The target is a universal stress protein family member from Actinomycetes. Its site combines part of a helix with neighboring strands and loops, where hydrophobic side chains lie among charged ones.

Target sequence: MSVLVAYSNTTEGRAALQHGIRLAELEDIPVVAFDFDTPTTRDDRGIDPPHREGDDAGTVRWIGRRKDDPDAADELLDTSEEIGATTIVVGIRRRSAVGKLLLGSNAQRILLGADVPVLAVKADTHDH

The binder is a nanobody (VHH), starting from this sequence: EVQLVESGGGLVQAGGSLRLSCAASGFTVSKWTMDWYRQAPGKQRVVVASIFPSGIILYSNSVKGRFTISRDNAKNTVYLQMNSLKPEDTAVYYCAAKERSGRDPNPLRYWGQGTQVTVSS

This is the structural model for those sequences.
């Protein structure tokens, strides 16, 4: 059992990561972050964490992609099946002009292809 | 005839180390999900480490940073290096194996007989 986060270095990707960490803590299960921005050639698919905030205790298992979009989303779905993910966490973003949700191509593909619950995390689009 | 044989358990003082071995036969360890479970007296059997065919490794929060799972494909063997052992790590440790199958949502998991680890304070 594990939580799988669809991570990107965007506001919504970071929000997905933070919620995925909290969910995994509540359930006392591992959290895996699949980083769509970082390729890997390592045999264990590992990557260095892309940043230190929100991962200080080394609680997140970071893995990189071996395929490019859109195949990278399918790679995430294959990973979900292999590791027995119980939840996939994706980030979504609202454009302020019309309030419409922005759902990237990877998030769309994940929603359509997932066999497990997908937790969609909204990122705040308000500038500070 | 899938078989898993654990070894390397024993008595160790807190702060010490042990390495467990799981010799596998009847399948290739790199093609299957390989797990270490432990069962403390009066407790449920729980997973502490997993290595998947893809090479992804997961640990429970209770052992992360202290335990290391690895496999040696030439010897068809999986290891658990246990460092900085604590009295709460006292348990019977089991090697487990499961074939990945996209058709079977609950494929059979195979178990070894277990090896005792006792950590004294």
């Amino acid at each position: 059992m594990s939580v799988l986060v669809a991570y990107s270095n965007t506001t919504e990707g970071r929000a997905a990561l933070q919620h995925g960490i909290r969910l995994a803590e509540l359930e006392d299960i591992p959290v895996v972050a699949f980083d769509f921005d970082t390729p890997t050639t390592r045999d264990d698919r590992g990557i260095d964490p892309p940043h230190r905030e929100g991962d200080d205790a080394g609680t997140v298992r970071w893995i990189g992609r071996r395929k490019d979009d859109p195949d990278a989303a399918d790679e995430l779905l294959d990973t979900s099946e292999e590791i027995g993910a119980t939840t996939i966490v994706v980030g979504i973003r609202r454009r302020s002009a019309v309030g419409k949700l922005l759902l990237g191509s990877n998030a769309q593909r994940i929603l359509l292809g997932a066999d497990v619950p997908v937790l969609a995390v909204k990122a705040d689009t308000h500038d500070h | 005839e899938v078989q898993l044989v654990e070894s390397g358990g024993g008595l160790v003082q807190a702060g010490g180390s042990l390495r467990l071995s799981c010799a596998a036969s009847g399948f290739t360890v790199s093609k299957w999900t390989m797990d270490w479970y432990r069962q403390a007296p009066g407790k449920q059997r729980v997973v502490v480490a997993s290595i998947f065919p893809s090479g992804i490794i997961l640990y429970s929060n209770s052992v992360k940073g202290r335990f290391t799972i690895s496999r040696d494909n030439a010897k068809n063997t999986v290891y658990l290096q246990m460092n900085s052992l604590k009295p709460e790590d006292t348990a019977v440790y089991y090697c487990a194996a499961k074939e990945r199958s996209g058709r079977d949502p609950n494929p059979l998991r195979y178990w070894g007989q277990g090896t005792q680890v006792t950590v004294s304070s």

Every structure and outcome here comes from computational prediction, not from an assay. Residues are numbered sequentially along each chain, not by an antibody scheme.

At the start, the nanobody meets the target mainly through CDR2, where S54 makes hydrogen bonds to target E82. In the binder's framework, N61 hydrogen-bonds to target D28, and K64 to the backbone of target T59. Each mutant is built on the best design so far, called the working design, and compared with it.

The first mutant, W32Y, puts a smaller aromatic ring in CDR1, where the tryptophan has no stable contact with the target. Predicted binding under W32Y is preserved, and the working design stays as it is. The tyrosine makes no lasting contact either, which probably explains why the swap matters so little.

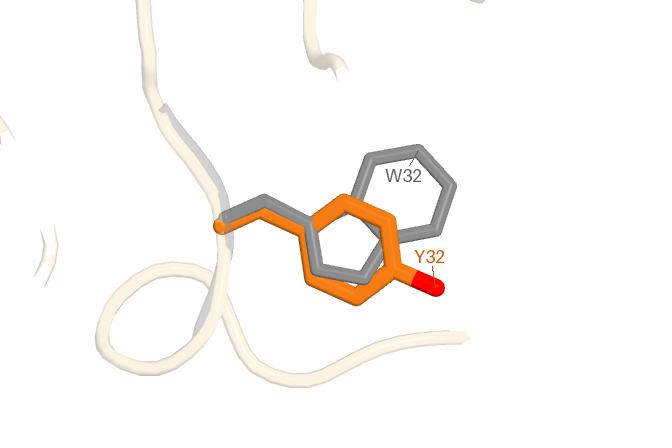
W32Y, with the old side chain gray and the new one orange; target residues, blue in the close-ups, are too distant to appear here. Each close-up shows one of several predicted models, with close polar atoms joined by dashes; the text follows the consensus of the predictions, so the two can differ.

P53R replaces a CDR2 proline that rests against target E82 with a long, positively charged arginine. Predicted binding moves sharply downward, and the change is dropped. The model finds no reliable placement for the nanobody. Although arginine could in principle pair with glutamate, the compact, rigid proline may matter more as a support for the shape of the loop.

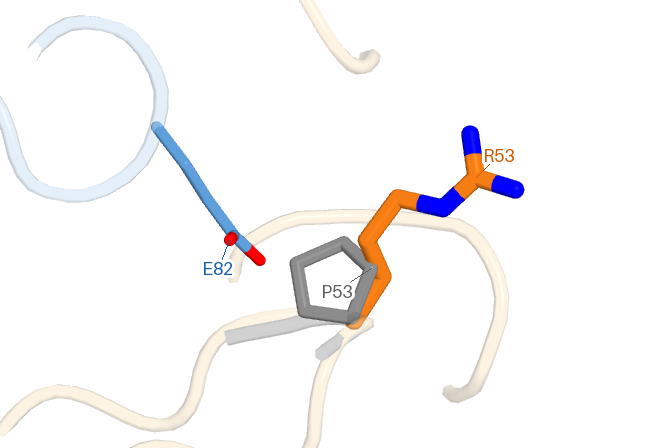
P53R beside target E82.

L58I shifts the branch point of a CDR2 side chain that lies against target P30, V32 and R61. Per the model, L58I probably leaves recognition of the target intact, and leucine is retained. Isoleucine still reaches P30 and V32 and trades R61 for target I83, suggesting that this hydrophobic surface accepts either shape.

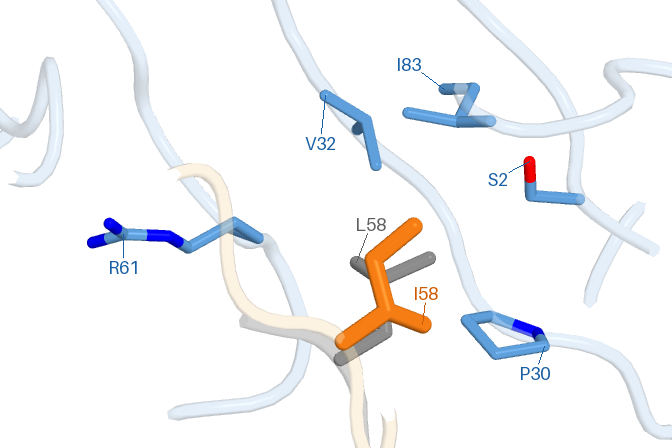
L58I with target S2, P30, V32, R61 and I83.

P107A removes a CDR3 proline that has no persistent contact with the target. The P107A variant is predicted to bind better and becomes the working design. The alanine itself stays off the target, but binder R103 gains hydrogen bonds to the backbones of target S80 and A85 and settles against target V116. Removing proline's constraint on the backbone may let CDR3 reposition, an indirect way to alter an interface.

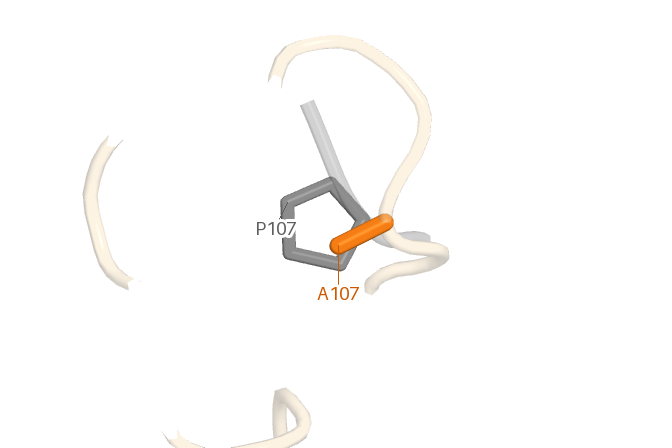
P107A, with no target residue near enough to draw.

I56P introduces proline into CDR2, replacing an isoleucine nestled against target R45, I63 and I83. Modelled binding under I56P is severely impaired, so isoleucine stays. No dependable pose emerges. Proline has less hydrophobic reach and restricts the backbone, and either effect could be responsible.

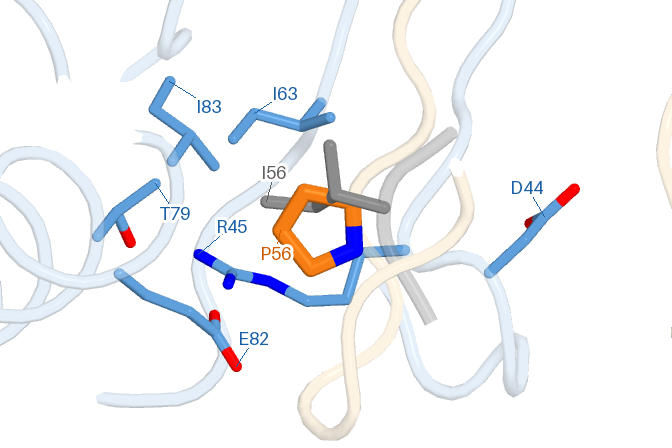
I56P with target D44, R45, I63, T79, E82 and I83.

The next mutant pairs W32Y in CDR1 with S101I in CDR3. W32 has no steady partner, while S101 just grazes target E81. The predicted direction for binding is downward, and neither change is kept. Neither new side chain holds a contact with the target. Since W32Y was neutral in the starting design, suspicion falls on placing a hydrophobic isoleucine near an acidic residue, but S101I is not tested alone.

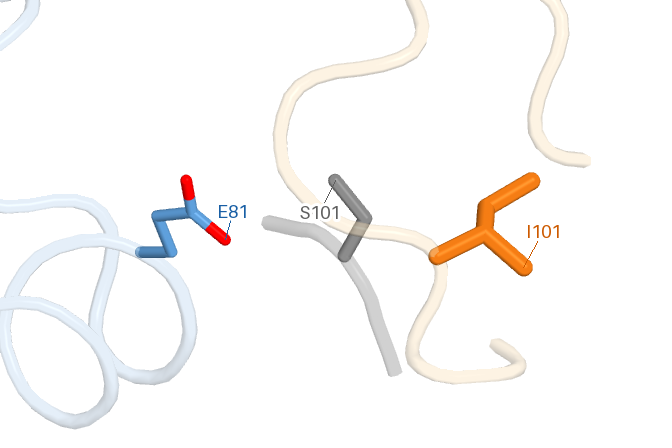
S101I near target E81.

F52W enlarges the CDR2 aromatic ring that sits against E82 and I83 on the target helix. Per the model, F52W greatly impairs recognition of the target, and it is set aside. The complex can no longer be modelled with confidence. Tryptophan's fused rings may be too broad for the space that phenylalanine occupies.

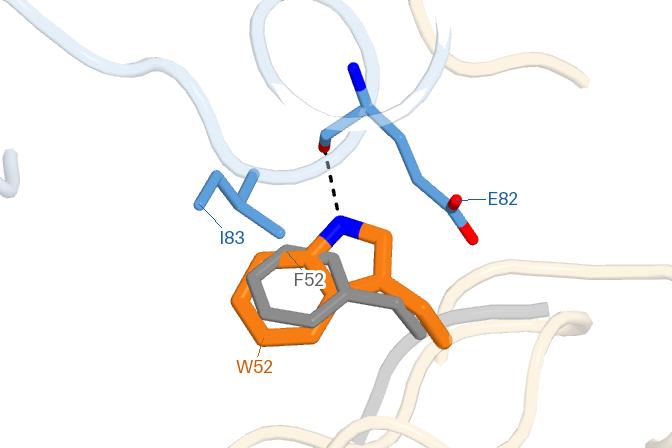
F52W with target E82 and I83.

P53A and I56M are made together in CDR2, where the proline touches target E82 and the isoleucine touches target R45, I63 and I83. This variant is expected to bind far worse, and both changes are discarded. Its placement is too uncertain to read contacts from. Both replacements are more flexible than the originals and could loosen the loop, though this mutant cannot separate their effects.

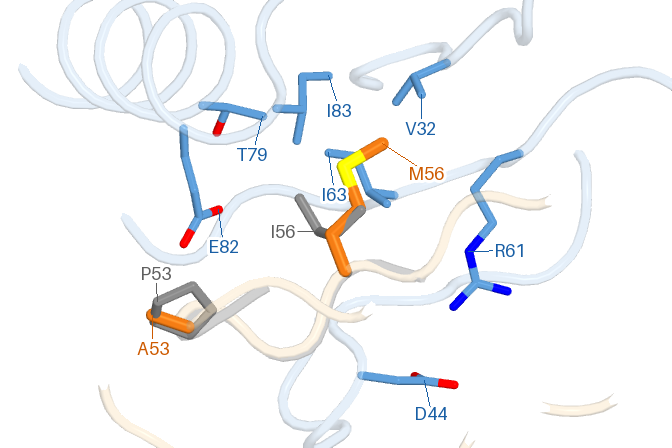
P53A and I56M laid onto the earlier design's pose, with target V32, D44, R61, I63, T79, E82 and I83.

I56W puts a large aromatic group in place of the isoleucine that meets target R45, I63 and I83. Computed binding under I56W is heavily impaired, leaving the working design unchanged. The model settles on no trustworthy arrangement. Hydrophobic character alone seems insufficient here: with proline also disfavored, the likelier requirement is a particular size and shape.

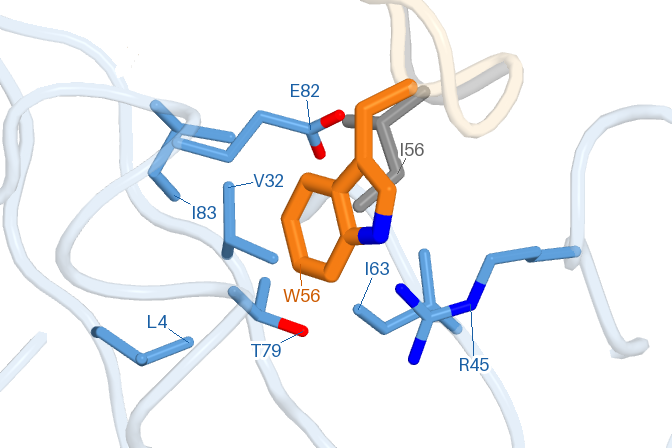
I56W laid onto the earlier design's pose, with target L4, V32, R45, I63, T79, E82 and I83.

F52I exchanges the ring lying on target E82 and I83 for a smaller, branched aliphatic side chain. Predicted binding falls steeply, and phenylalanine remains. There is no reliable pose to inspect, but isoleucine presumably cannot reproduce the flat face that the ring presents to the helix.

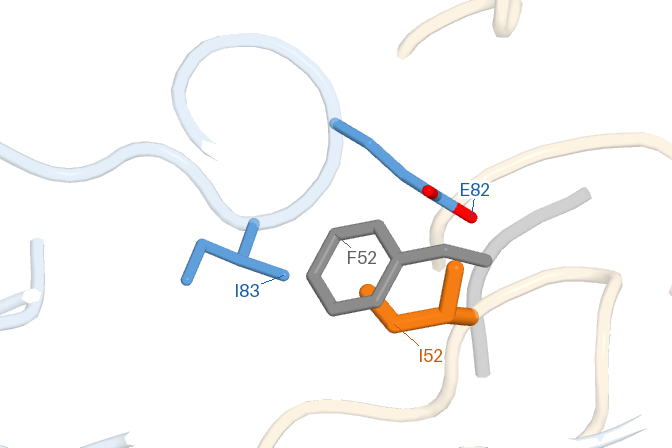
F52I with target E82 and I83.

F52Y adds a hydroxyl to that same ring against target E82 and I83. Per the model, recognition probably stays intact, and the working design keeps F52. Tyrosine maintains both contacts. Set beside tryptophan and isoleucine, this suggests that a single six-membered aromatic ring is what fits.

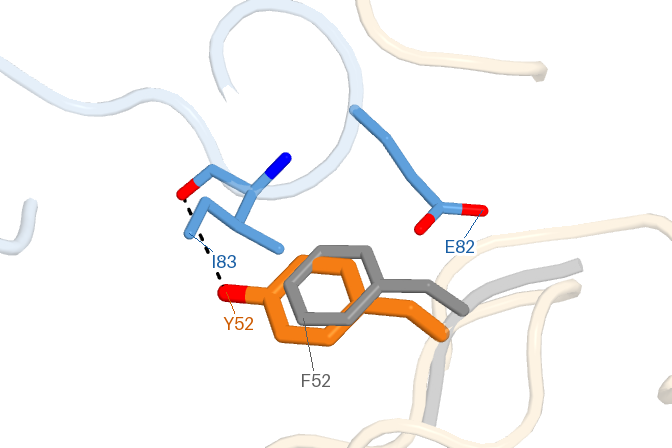
F52Y with target E82 and I83.

I56M, now on its own, places an unbranched side chain where isoleucine contacts target R45, I63 and I83. The I56M variant is predicted to bind far worse and is not adopted. Again the nanobody has no convincing placement. Even a hydrophobic residue of similar size does not substitute, which points to isoleucine's stiff, β-branched shape. This change could account for the earlier loss with P53A, so the effect of that alanine remains unknown.

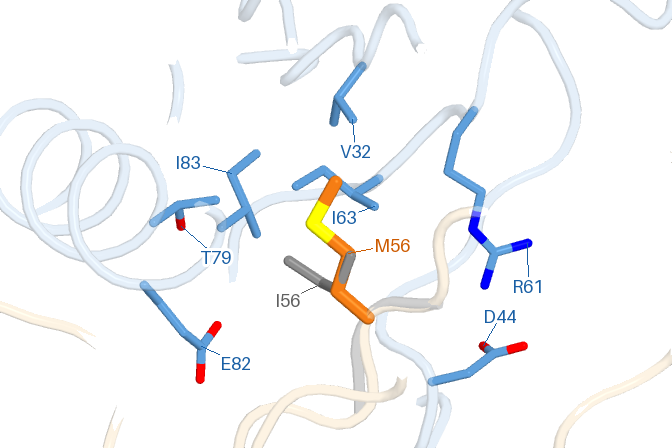
I56M laid onto the earlier design's pose, with target V32, D44, R61, I63, T79, E82 and I83.

T33S and L108P come as a pair. T33 in CDR1 only brushes target E82, and L108 in CDR3 has no regular contact with the target. Predicted binding under the pair is improved, and both changes join the working design. S33 still only brushes E82, and P108 gains no stable partner, so the contacts do not explain the gain. Loop shape may be involved, but neither change can be credited separately.

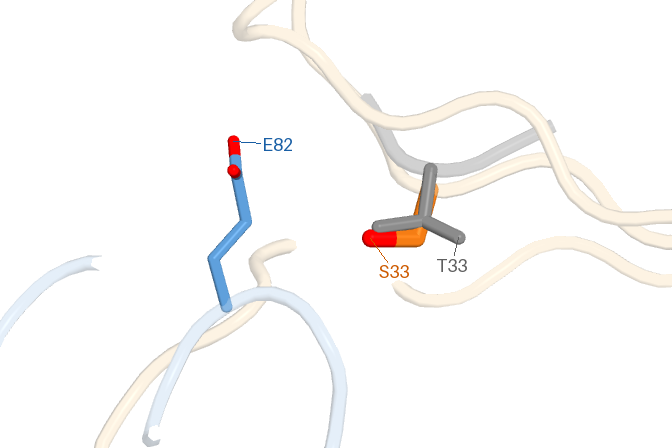
T33S near target E82.

I57D puts a negative charge in CDR2. The isoleucine, which made a backbone hydrogen bond to target R61 in the starting design, touches that residue only lightly in the working design. Predicted binding moves upward, and I57D is carried forward. The aspartate forms a salt bridge with R61. The likely benefit is that a marginal contact becomes a pairing of opposite charges.

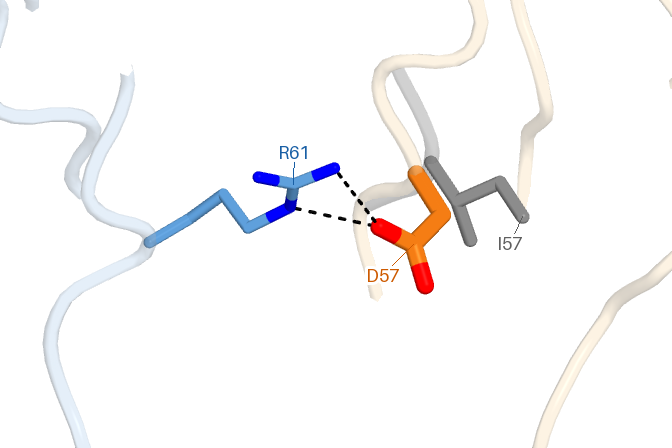
I57D with target R61.

F52Q substitutes a polar, flexible glutamine for the ring against target E82 and I83. Per the model, F52Q strongly impairs recognition of the target, and it is not kept. Glutamine still lies against E82 but loses I83. Together with the other changes at this position, that suggests a suitably sized aromatic ring is needed to cover both helix residues.

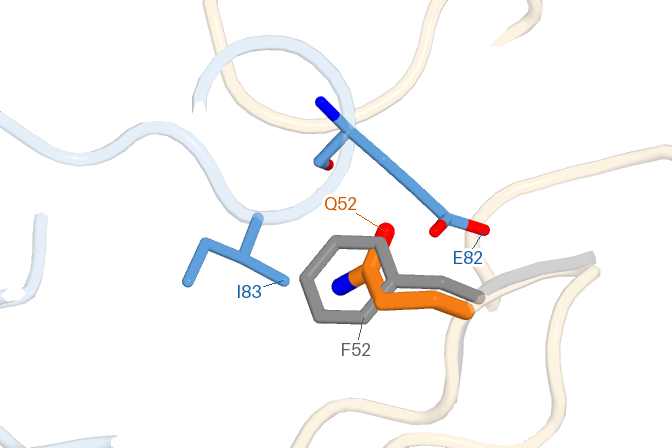
F52Q with target E82 and I83.

The best design overall carries T33S, I57D, P107A and L108P. It is predicted to bind far better than the starting nanobody, and its interface is modelled with confidence.

Final sequence: EVQLVESGGGLVQAGGSLRLSCAASGFTVSKWSMDWYRQAPGKQRVVVASIFPSGIDLYSNSVKGRFTISRDNAKNTVYLQMNSLKPEDTAVYYCAAKERSGRDPNAPRYWGQGTQVTVSS

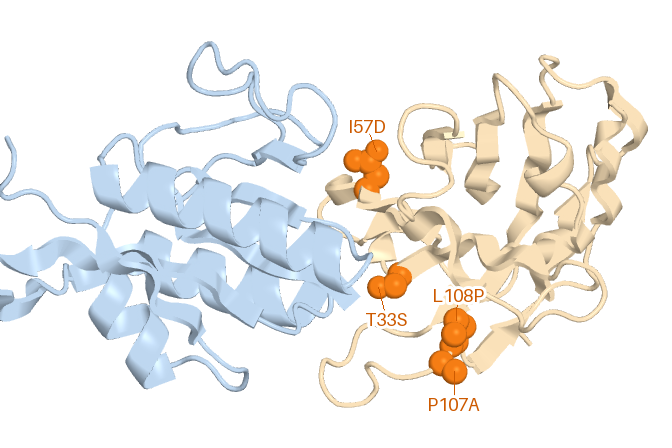
The whole final complex, with the target pale blue, the binder pale orange and the side chains that differ from the start as orange spheres.

For this target, the predictions favor an interface carried by a closely fitted CDR2. Binder position 52 wants phenylalanine or tyrosine against target E82 and I83, and position 56 wants isoleucine against target R45, I63 and I83. Proline is preferred to arginine at 53, aspartate at 57 pairs with target R61, and either leucine or isoleucine serves at 58 beside target P30. The hydrogen bonds from binder S54, N61 and K64 to target E82, D28 and T59, respectively, are present in both the starting and final designs, although no mutant tests them.

Outside CDR2, the predictions favor alanine at binder position 107 and the combination of S33 with P108, none of which makes a firm contact itself. In the final complex, CDR3 meets target E82 through R100, and the earlier contacts of binder R103 are no longer evident. The changes to avoid, on these predictions, are tryptophan, isoleucine or glutamine at 52, arginine at 53, proline, methionine or tryptophan at 56, and W32Y combined with S101I.